Biochemist: The target is an FeS assembly SUF system protein from Micrococcaceae, or possibly one domain of it: MTETVQARPSQEEIEEVLKEVIDPELGVNIVDLGLLYGMRWDDNGVLILDLTLTTAACPLQDVIEEQVEANLDSVVAEWRVNWVWMPPWDPNALLRTVAI

The starting binder is a nanobody: QVQLVESGGGLVQTGGSLRLSCAASGRTFDIRKMGWFRQAPGKEREFVSSIKWSNGGTFYANSVKGRFTISRDNAKNTVYLQMNSLKAEDTAVYYCAASDRASGSFTDPTDIDYWGQGTQVTVSS

Modelled complex:
Amino acid sequence: MTETVQARPSQEEIEEVLKEVIDPELGVNIVDLGLLYGMRWDDNGVLILDLTLTTAACPLQDVIEEQVEANLDSVVAEWRVNWVWMPPWDPNALLRTVAI
Amino acid sequence: QVQLVESGGGLVQTGGSLRLSCAASGRTFDIRKMGWFRQAPGKEREFVSSIKWSNGGTFYANSVKGRFTISRDNAKNTVYLQMNSLKAEDTAVYYCAASDRASGSFTDPTDIDYWGQGTQVTVSS
């Protein structure tokens, strides 16, 4: 989708796309790991992704952002990642993912 | 280093059209987005339009949507802004902008890595 459209992708559609983004340390997608704390559209129509990491490491931020670009660029016209460190990632999200 | 050079500004009557061009030169391989901002006298620089280099996806400020069209020529490393149905409030210095980051809103001037010198657009009655 390269055209500007009247309707925005749904949150469900965006989350499904983000399941292609893999945490390189754990090998599990960022949605199932609970690394996506939320999403919102700003006043300009930019999609803001509130993401965290299992550890705060700059090289991991770049890796995640490149994967987001590779998967989301065709779906959403403008987006950015807002890195959130509070609250810290909850390891129980991994337990729920793996137990399935 | 990337250099951006704008052209195509000028004086035009309300309802008229102009086409702006911006040529990129230098280390252009890393450019991910290009676009346009504008600054009217006494106002802050504001986002107008952007285009993604990889897939041609476009984004527009609400104030210009339907009147302005951004396009690109990858072979020339050039973007164009076709401005139609011009209004007095479109009077501004128009700046070409480029970003080389994967993440970052092109709508925020602080996320812009490269700026042109600007070209004046004046819309008169």
């Amino acid at each position: 989708m390269t055209e500007t459209v009247q309707a925005r992708p749904s949150q469900e559609e965006i989350e499904e796309v983000l399941k292609e983004v893999i945490d390189p340390e754990l090998g599990v997608n960022i949605v199932d790991l609970g690394l996506l704390y939320g999403m919102r559209w700003d006043d300009n129509g930019v999609l803001i992704l509130d993401l965290t990491l299992t550890t705060a490491a700059c090289p991991l931020q770049d890796v995640i952002e490149e994967q987001v670009e590779a998967n989301l660029d065709s779906v959403v016209a403008e987006w950015r990642v807002n890195w959130v460190w509070m609250p810290p990632w909850d390891p129980n999200a991994l337990l729920r993912t793996v137990a399935i | 280093q990337v250099q951006l050079v704008e052209s195509g500004g000028g004086l035009v009557q309300t309802g008229g059209s102009l086409r702006l061009s911006c040529a990129a030169s230098g280390r252009t391989f890393d450019i991910r987005k290009m676009g346009w901002f504008r600054q009217a006298p006494g106002k802050e620089r504001e986002f107008v339009s952007s285009i993604k280099w990889s897939n041609g996806g476009t984004f527009y400020a609400n104030s210009v949507k339907g009147r302005f069209t951004i396009s690109r020529d990858n072979a020339k490393n050039t973007v164009y802004l076709q401005m139609n149905s011009l209004k007095a409030e479109d009077t501004a210095v128009y700046y070409c902008a480029a970003s080389d980051r994967a993440s970052g809103s092109f709508t925020d001037p602080t996320d812009i890595d490269y700026w042109g010198q600007g070209t004046q657009v004046t819309v008169s009655s």

What is the site like?

Structural biologist: It is acidic. Target helices supply Glu65, Glu66, Glu69 and Asp73; strands supply Val46, Glu78, Trp79, Arg80, Val81 and Trp83; and loops add Asn44, Val76 and Ala77. All structures and binding effects here are computed from modelled interfaces, not measured. Numbering is sequential along each chain, without an antibody scheme. Each round modifies the parent, meaning the best design so far. The starting nanobody has no reliable placement on the target.

Biochemist: What do the binder replacements Arg32Tyr in CDR1 and Phe106Val in CDR3 do?

Structural biologist: The design ranks lower. It gives up a positive charge at 32 and an aromatic ring at 106, but neither version docks convincingly, so contacts cannot explain the drop.

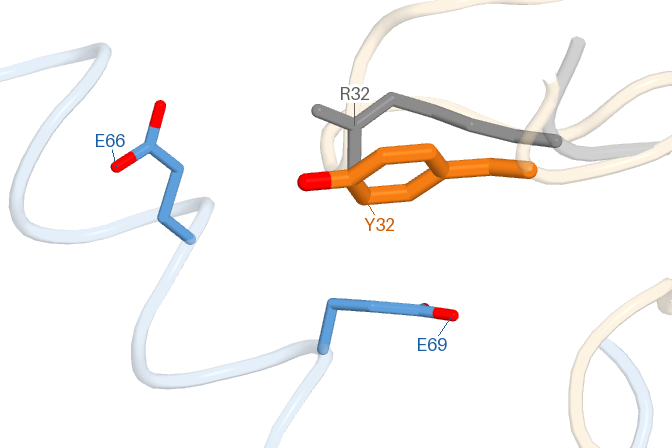
Binder Arg32Tyr is shown with target Glu66 and Glu69, with the old side chain gray, the new one orange and target residues blue. Only one of the repeated predictions is pictured each time, with dashes for its possible hydrogen bonds; some don't hold up in repeat predictions, and the text doesn't count them.

Biochemist: How about Ile112Asp with Asp113Asn, in CDR3?

Structural biologist: The ranking is about the same. In effect, a negative charge moves along by one position and a hydrophobic side chain disappears. The binding mode stays uncertain, and the parent is retained.

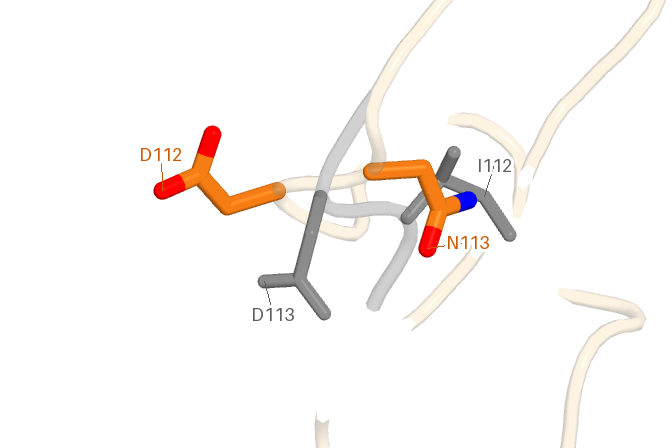
Binder Ile112Asp and Asp113Asn are shown with the old binder laid onto the new pose.

Biochemist: And Asp113Asn alone?

Structural biologist: Predicted binding is essentially unchanged. Swapping this carboxylate for an amide does not settle the nanobody into a pose, and the replacement is set aside.

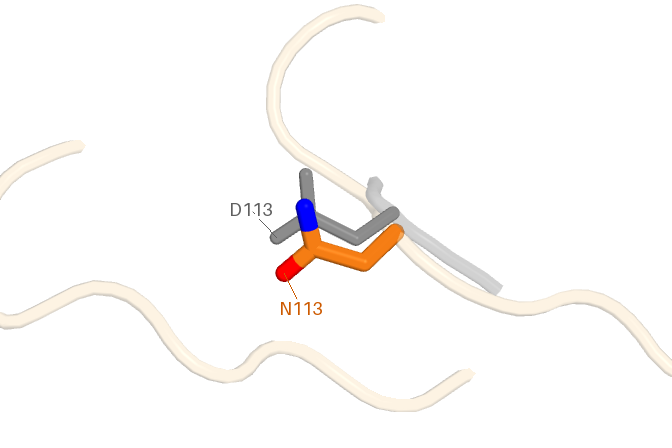
Binder Asp113Asn is shown, with no target residue near enough to draw.

Biochemist: What happens with Phe59Thr in CDR2?

Structural biologist: It is predicted to bind more weakly. Threonine offers much less nonpolar surface than phenylalanine, which might matter, but there is no dependable pose in which to identify a lost contact.

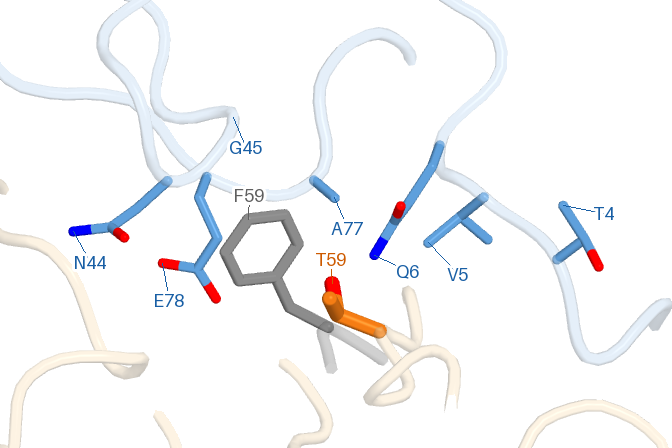
Binder Phe59Thr is shown with target residues including Asn44, Gly45, Ala77 and Glu78.

Biochemist: What about Ser103Ile in CDR3?

Structural biologist: It ranks about level with the parent, which stays. A branched hydrocarbon replaces a small polar side chain, and the docking remains unresolved.

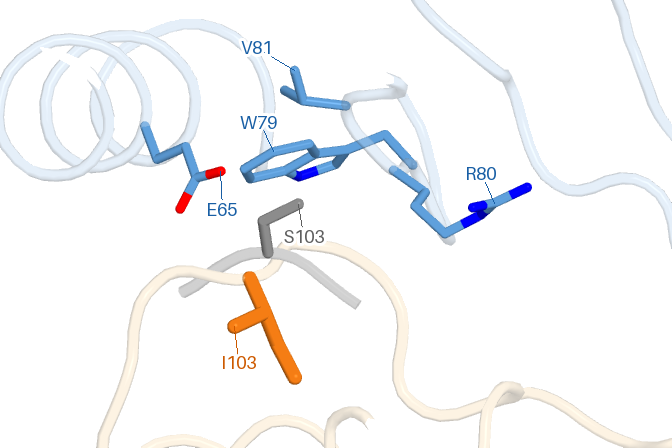
Binder Ser103Ile is shown with target Glu65, Trp79, Arg80 and Val81.

Biochemist: How does Arg32Pro fare?

Structural biologist: It ranks lower. Proline removes a positive charge and restricts the backbone. Either could be costly, though without a trustworthy pose that is only an inference.

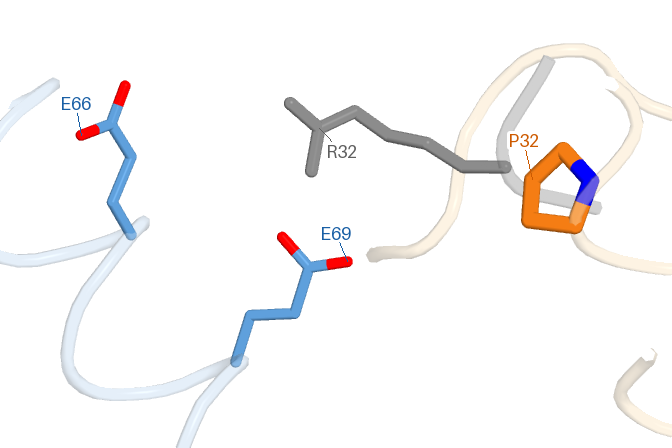
Binder Arg32Pro is shown with target Glu66 and Glu69.

Biochemist: What comes of Arg32Lys with Ser103Asn?

Structural biologist: This design is predicted to bind far more tightly and becomes the parent. A defined pose now emerges. Binder Lys32 lies against target Glu69 and forms a salt bridge with it. Binder Asn103 nestles against target Glu65 and Val81, hydrogen bonding to Glu65 and to the backbone of Val81.

Lysine keeps a charge suited to the acidic helix, while asparagine's amide plausibly links helix and strand in a way serine and isoleucine cannot. The replacements arrive together, so neither gets sole credit.

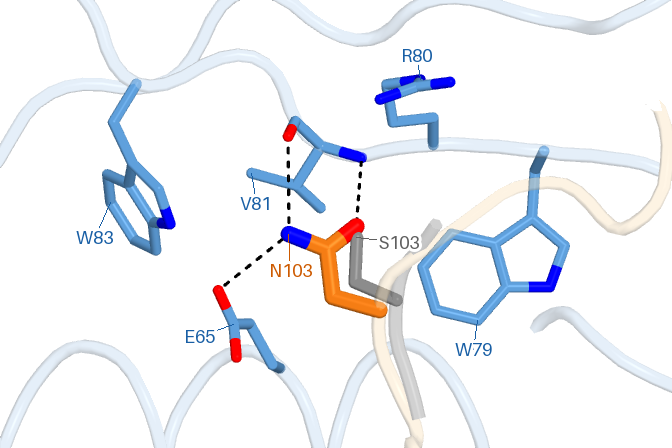
Binder Ser103Asn is shown with target Glu65, Trp79, Arg80, Val81 and Trp83.

Biochemist: On that parent, what do Asn55His in CDR2 and Asn103Tyr do?

Structural biologist: The modelled interface deteriorates sharply, and the pose becomes uncertain. In the parent, binder Asn55 only grazes target Asp73 and Ser74, whereas Asn103 hydrogen bonds to the target. A bulky tyrosine may not fit in its place, although the histidine could contribute.

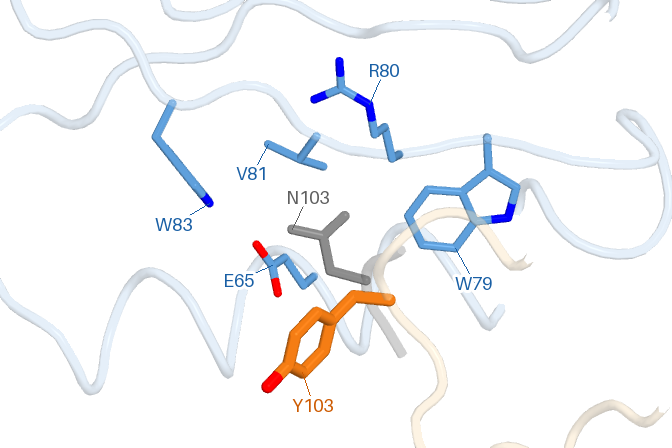
Binder Asn103Tyr is shown with target Glu65, Trp79, Arg80, Val81 and Trp83.

Biochemist: And Asn103Ser with Gly104Phe?

Structural biologist: That pair ranks far lower, with no reliable docking. Serine may be too short to reproduce the amide's bonds. Binder Gly104 makes only glancing contact with target Glu78, Trp79 and Arg80, and a phenyl ring there could crowd the strand.

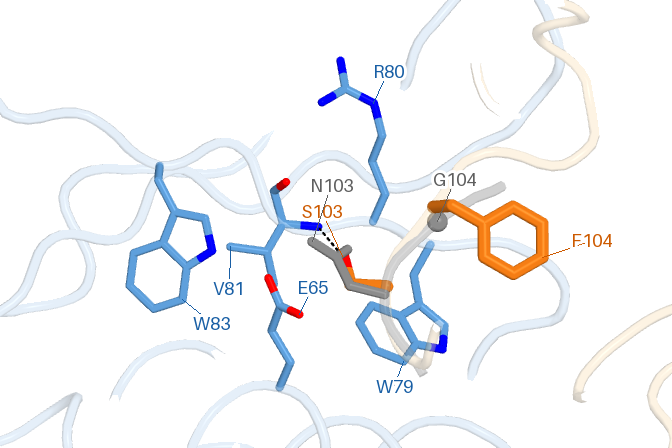
Binder Asn103Ser and Gly104Phe are shown with target Glu65, Trp79, Arg80, Val81 and Trp83.

Biochemist: What about Ser54Lys in CDR2 with Asn103Ala?

Structural biologist: The nanobody is predicted to bind much more weakly and loses its defined placement. Binder Ser54 only brushes target Asp73 in the parent, while alanine at 103 has no side-chain group for hydrogen bonding. That points toward the missing amide without isolating it.

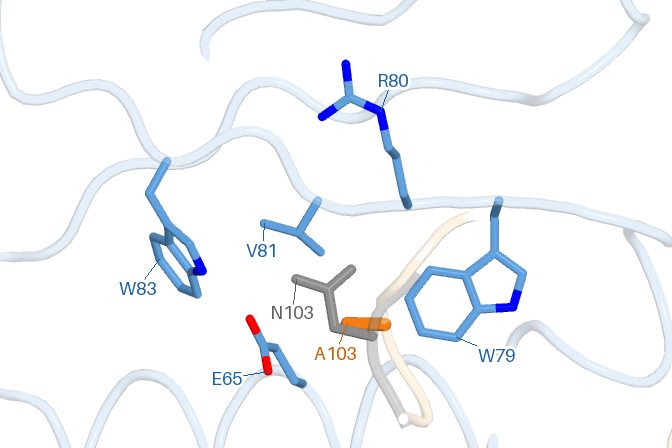
Binder Asn103Ala is shown with target Glu65, Trp79, Arg80, Val81 and Trp83.

Biochemist: What does Ser105Arg do in CDR3?

Structural biologist: The design ranks far lower. Binder Ser105 rests against target Val46 and hydrogen bonds to Glu78; with arginine, no convincing pose remains. Despite a charge complementary to that glutamate, arginine is probably too large for this spot.

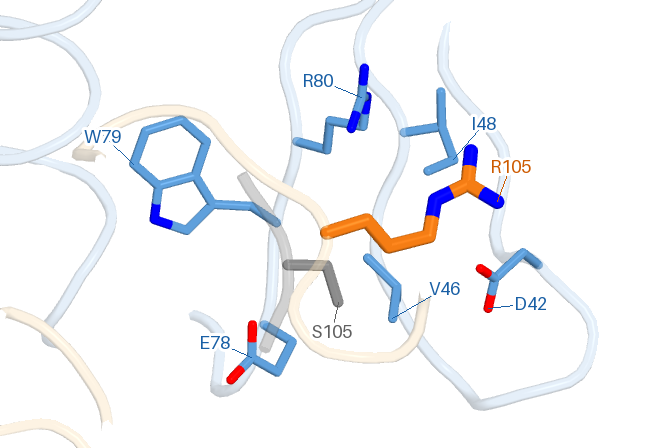
Binder Ser105Arg is shown with target Asp42, Val46, Ile48, Glu78, Trp79 and Arg80.

Biochemist: How does the round with Phe106Asp and Asp111Glu go?

Structural biologist: The modelled interface deteriorates greatly. In the parent, the backbone of binder Phe106 hydrogen bonds to target Glu78, and binder Asp111 forms a salt bridge with target Arg80. The variant cannot be placed with confidence. Aspartate at 106 might repel Glu78, and the longer glutamate might misalign the bridge.

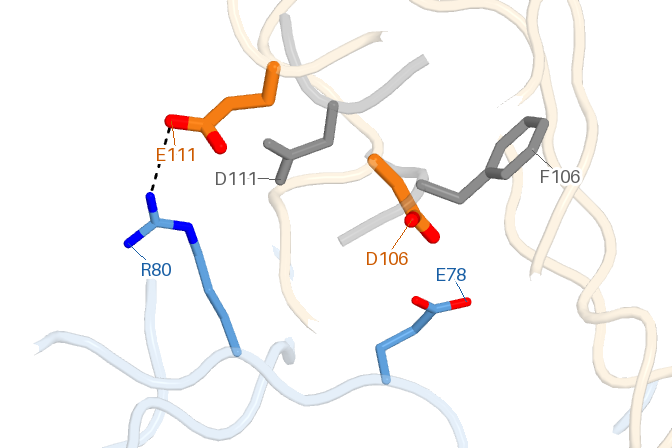
Binder Phe106Asp and Asp111Glu are shown with target Glu78 and Arg80.

Biochemist: And Lys52His with Phe59Gln, both in CDR2?

Structural biologist: Predicted binding is far weaker, with no clear pose. Binder Lys52 normally forms a salt bridge with target Asp73, lies against Asp73 and Ala77, and hydrogen bonds to the backbones of Asp73, Val76 and Ala77. Binder Phe59 covers target Gly45, Ala77 and Glu78. Histidine is shorter and mostly neutral, and glutamine lacks the aromatic face, so either could be responsible.

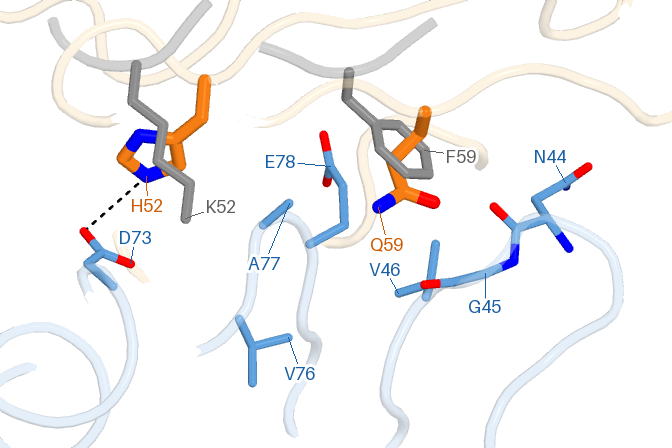
Binder Lys52His and Phe59Gln are shown with target residues including Gly45, Asp73, Val76, Ala77 and Glu78.

Biochemist: What happens with Asn103Gly and Asp111Glu?

Structural biologist: The design ranks lower, and its pose shifts. Binder Gly103 uses its backbone to hydrogen bond to target Glu65 and the Val81 backbone, but lacks asparagine's packing. Binder Glu111 fails to keep the bridge to target Arg80.

Binder Phe59 and Ser105 gain packing, while Lys32 stops packing against target Glu69, and binder Ser50 and Lys52 lose hydrogen bonds to target Glu78 and the Asp73 backbone, respectively. The rearrangement appears to compensate only partly.

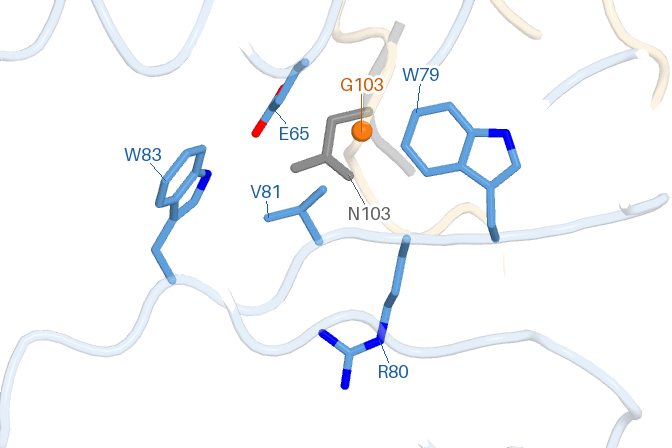
Binder Asn103Gly is shown with target Glu65, Trp79, Arg80, Val81 and Trp83.

Biochemist: What does Thr107Arg do in CDR3?

Structural biologist: It is predicted to bind more tightly and is carried forward. Threonine sits against target Val46; arginine instead lies along target Asn44 and forms a salt bridge with Glu78. Its reach and charge plausibly explain the gain.

Binder Ser54 also gains a hydrogen bond to target Asp73. In exchange, target Glu78 loses its bridge to binder Lys33 and its hydrogen bond to Ser50, and binder Lys52 releases the Asp73 backbone.

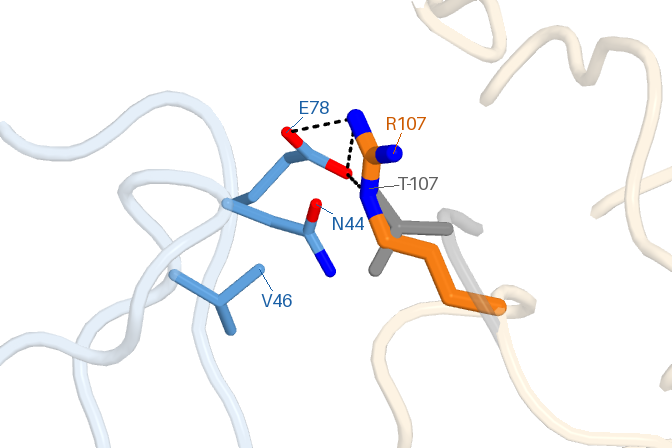
Binder Thr107Arg is shown with target Asn44, Val46 and Glu78.

Biochemist: From there, how about Lys33Arg in CDR1 with Ser54Lys?

Structural biologist: The ranking hardly moves, so the parent stays. Neither residue at 33 engages the target consistently. Binder Lys54 gives up serine's hydrogen bond to target Asp73, and binder Asn55 loses its bond to that residue's backbone, suggesting that these bonds are dispensable.

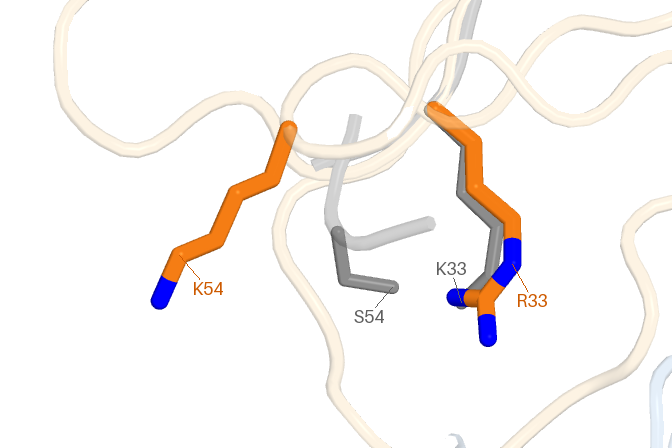
Binder Lys33Arg and Ser54Lys are shown with the old binder laid onto the new pose.

Biochemist: And Lys33Arg with Ser99Arg in CDR3?

Structural biologist: This combination ranks far lower. Binder Arg33 gains a salt bridge with target Glu78, while binder Arg107 loses its own. Binder Ala102 and Ser105 also lose their packing against target Glu65 and Val46, respectively. Position 99 has no lasting target contact before or after, so any effect from it is presumably indirect.

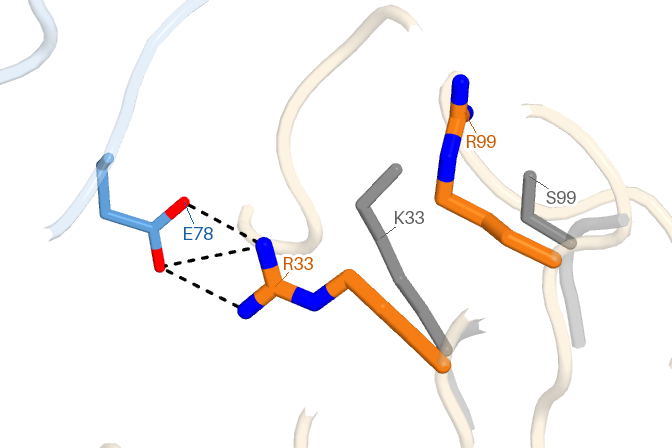
Binder Lys33Arg and Ser99Arg are shown with target Glu78.

Biochemist: What about Ser99Arg with Asp100Gly?

Structural biologist: The modelled interface deteriorates severely. Neither position holds a target contact in either design, yet the pose shifts. Binder Lys33 takes over target Glu78 from Arg107, and binder Lys52 gains a hydrogen bond to the target's Val76 backbone. Both rounds containing Arg99 lose the Arg107 bridge, suggesting that it disturbs CDR3, although it is never tested alone.

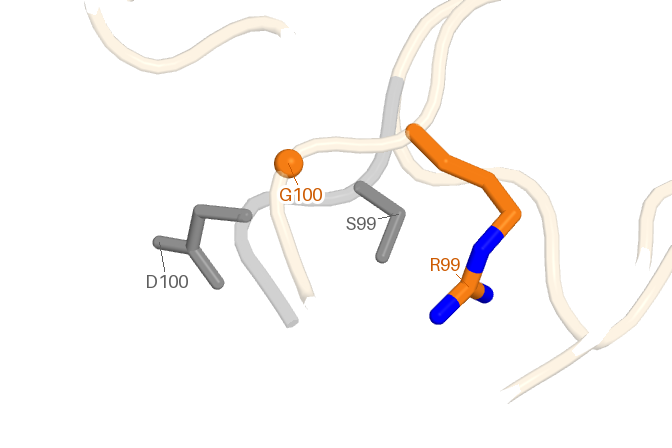
Binder Ser99Arg and Asp100Gly are shown, with no target residue near enough to draw.

Biochemist: How do Ser54Lys and Asp113Asn fare together?

Structural biologist: The design ranks higher and becomes the parent. The contacts do not explain why: neither new residue touches the target steadily, and the hydrogen bonds from binder Ser54 and Asn55 to target Asp73 disappear. Both replacements make the binder more positive, which may suit an acidic surface. However, each also appears in rounds with little change, so the benefit may depend on the pairing or the parent.

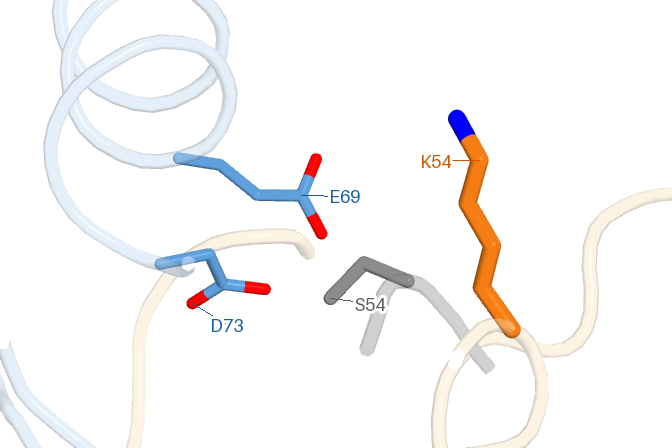
Binder Ser54Lys is shown with target Glu69 and Asp73.

Biochemist: Which design is best overall?

Structural biologist: That one, carrying Arg32Lys, Ser54Lys, Ser103Asn, Thr107Arg and Asp113Asn. It ranks far higher than the start, and its predicted interface is moderately confident. Its sequence is: QVQLVESGGGLVQTGGSLRLSCAASGRTFDIKKMGWFRQAPGKEREFVSSIKWKNGGTFYANSVKGRFTISRDNAKNTVYLQMNSLKAEDTAVYYCAASDRANGSFRDPTDINYWGQGTQVTVSS

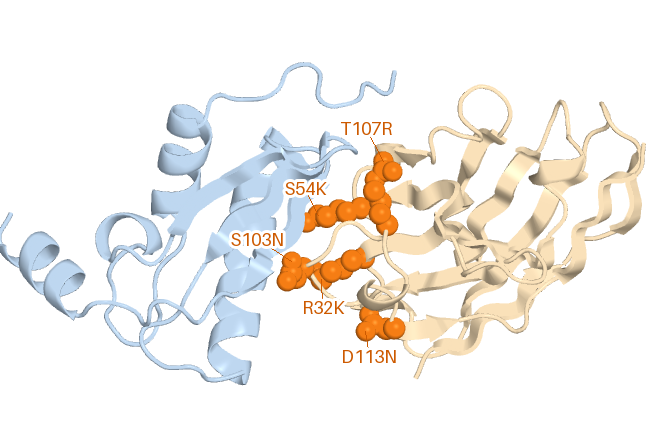
The whole final complex is shown with the target pale blue, the binder pale orange and side chains that differ from the start as orange spheres.

Biochemist: So what does this target want from a binder?

Structural biologist: The predictions favor positive side chains placed to meet particular acids: binder Lys32 at target Glu66 and Glu69, Lys52 at Asp73 and the Ala77 backbone, and Arg107 at Glu78, alongside Asn44. They also favor a compact amide at binder 103, linking target Glu65 to the Val81 backbone. Packing comes from the binder's aromatic Phe59 over target Ala77 and Glu78, its small Ala102 against the helical glutamates, and its small Ser105 against Val46.

They disfavor arginine at binder 105, proline at 32 and threonine at 59. With less certainty, because the replacements come in pairs, they also argue against arginine at 99, extra bulk at 104, an acid at 106, and replacing Lys52, Asn103 or Asp111. Added positive charge appears useful only where it leaves the close fit of CDR3 intact.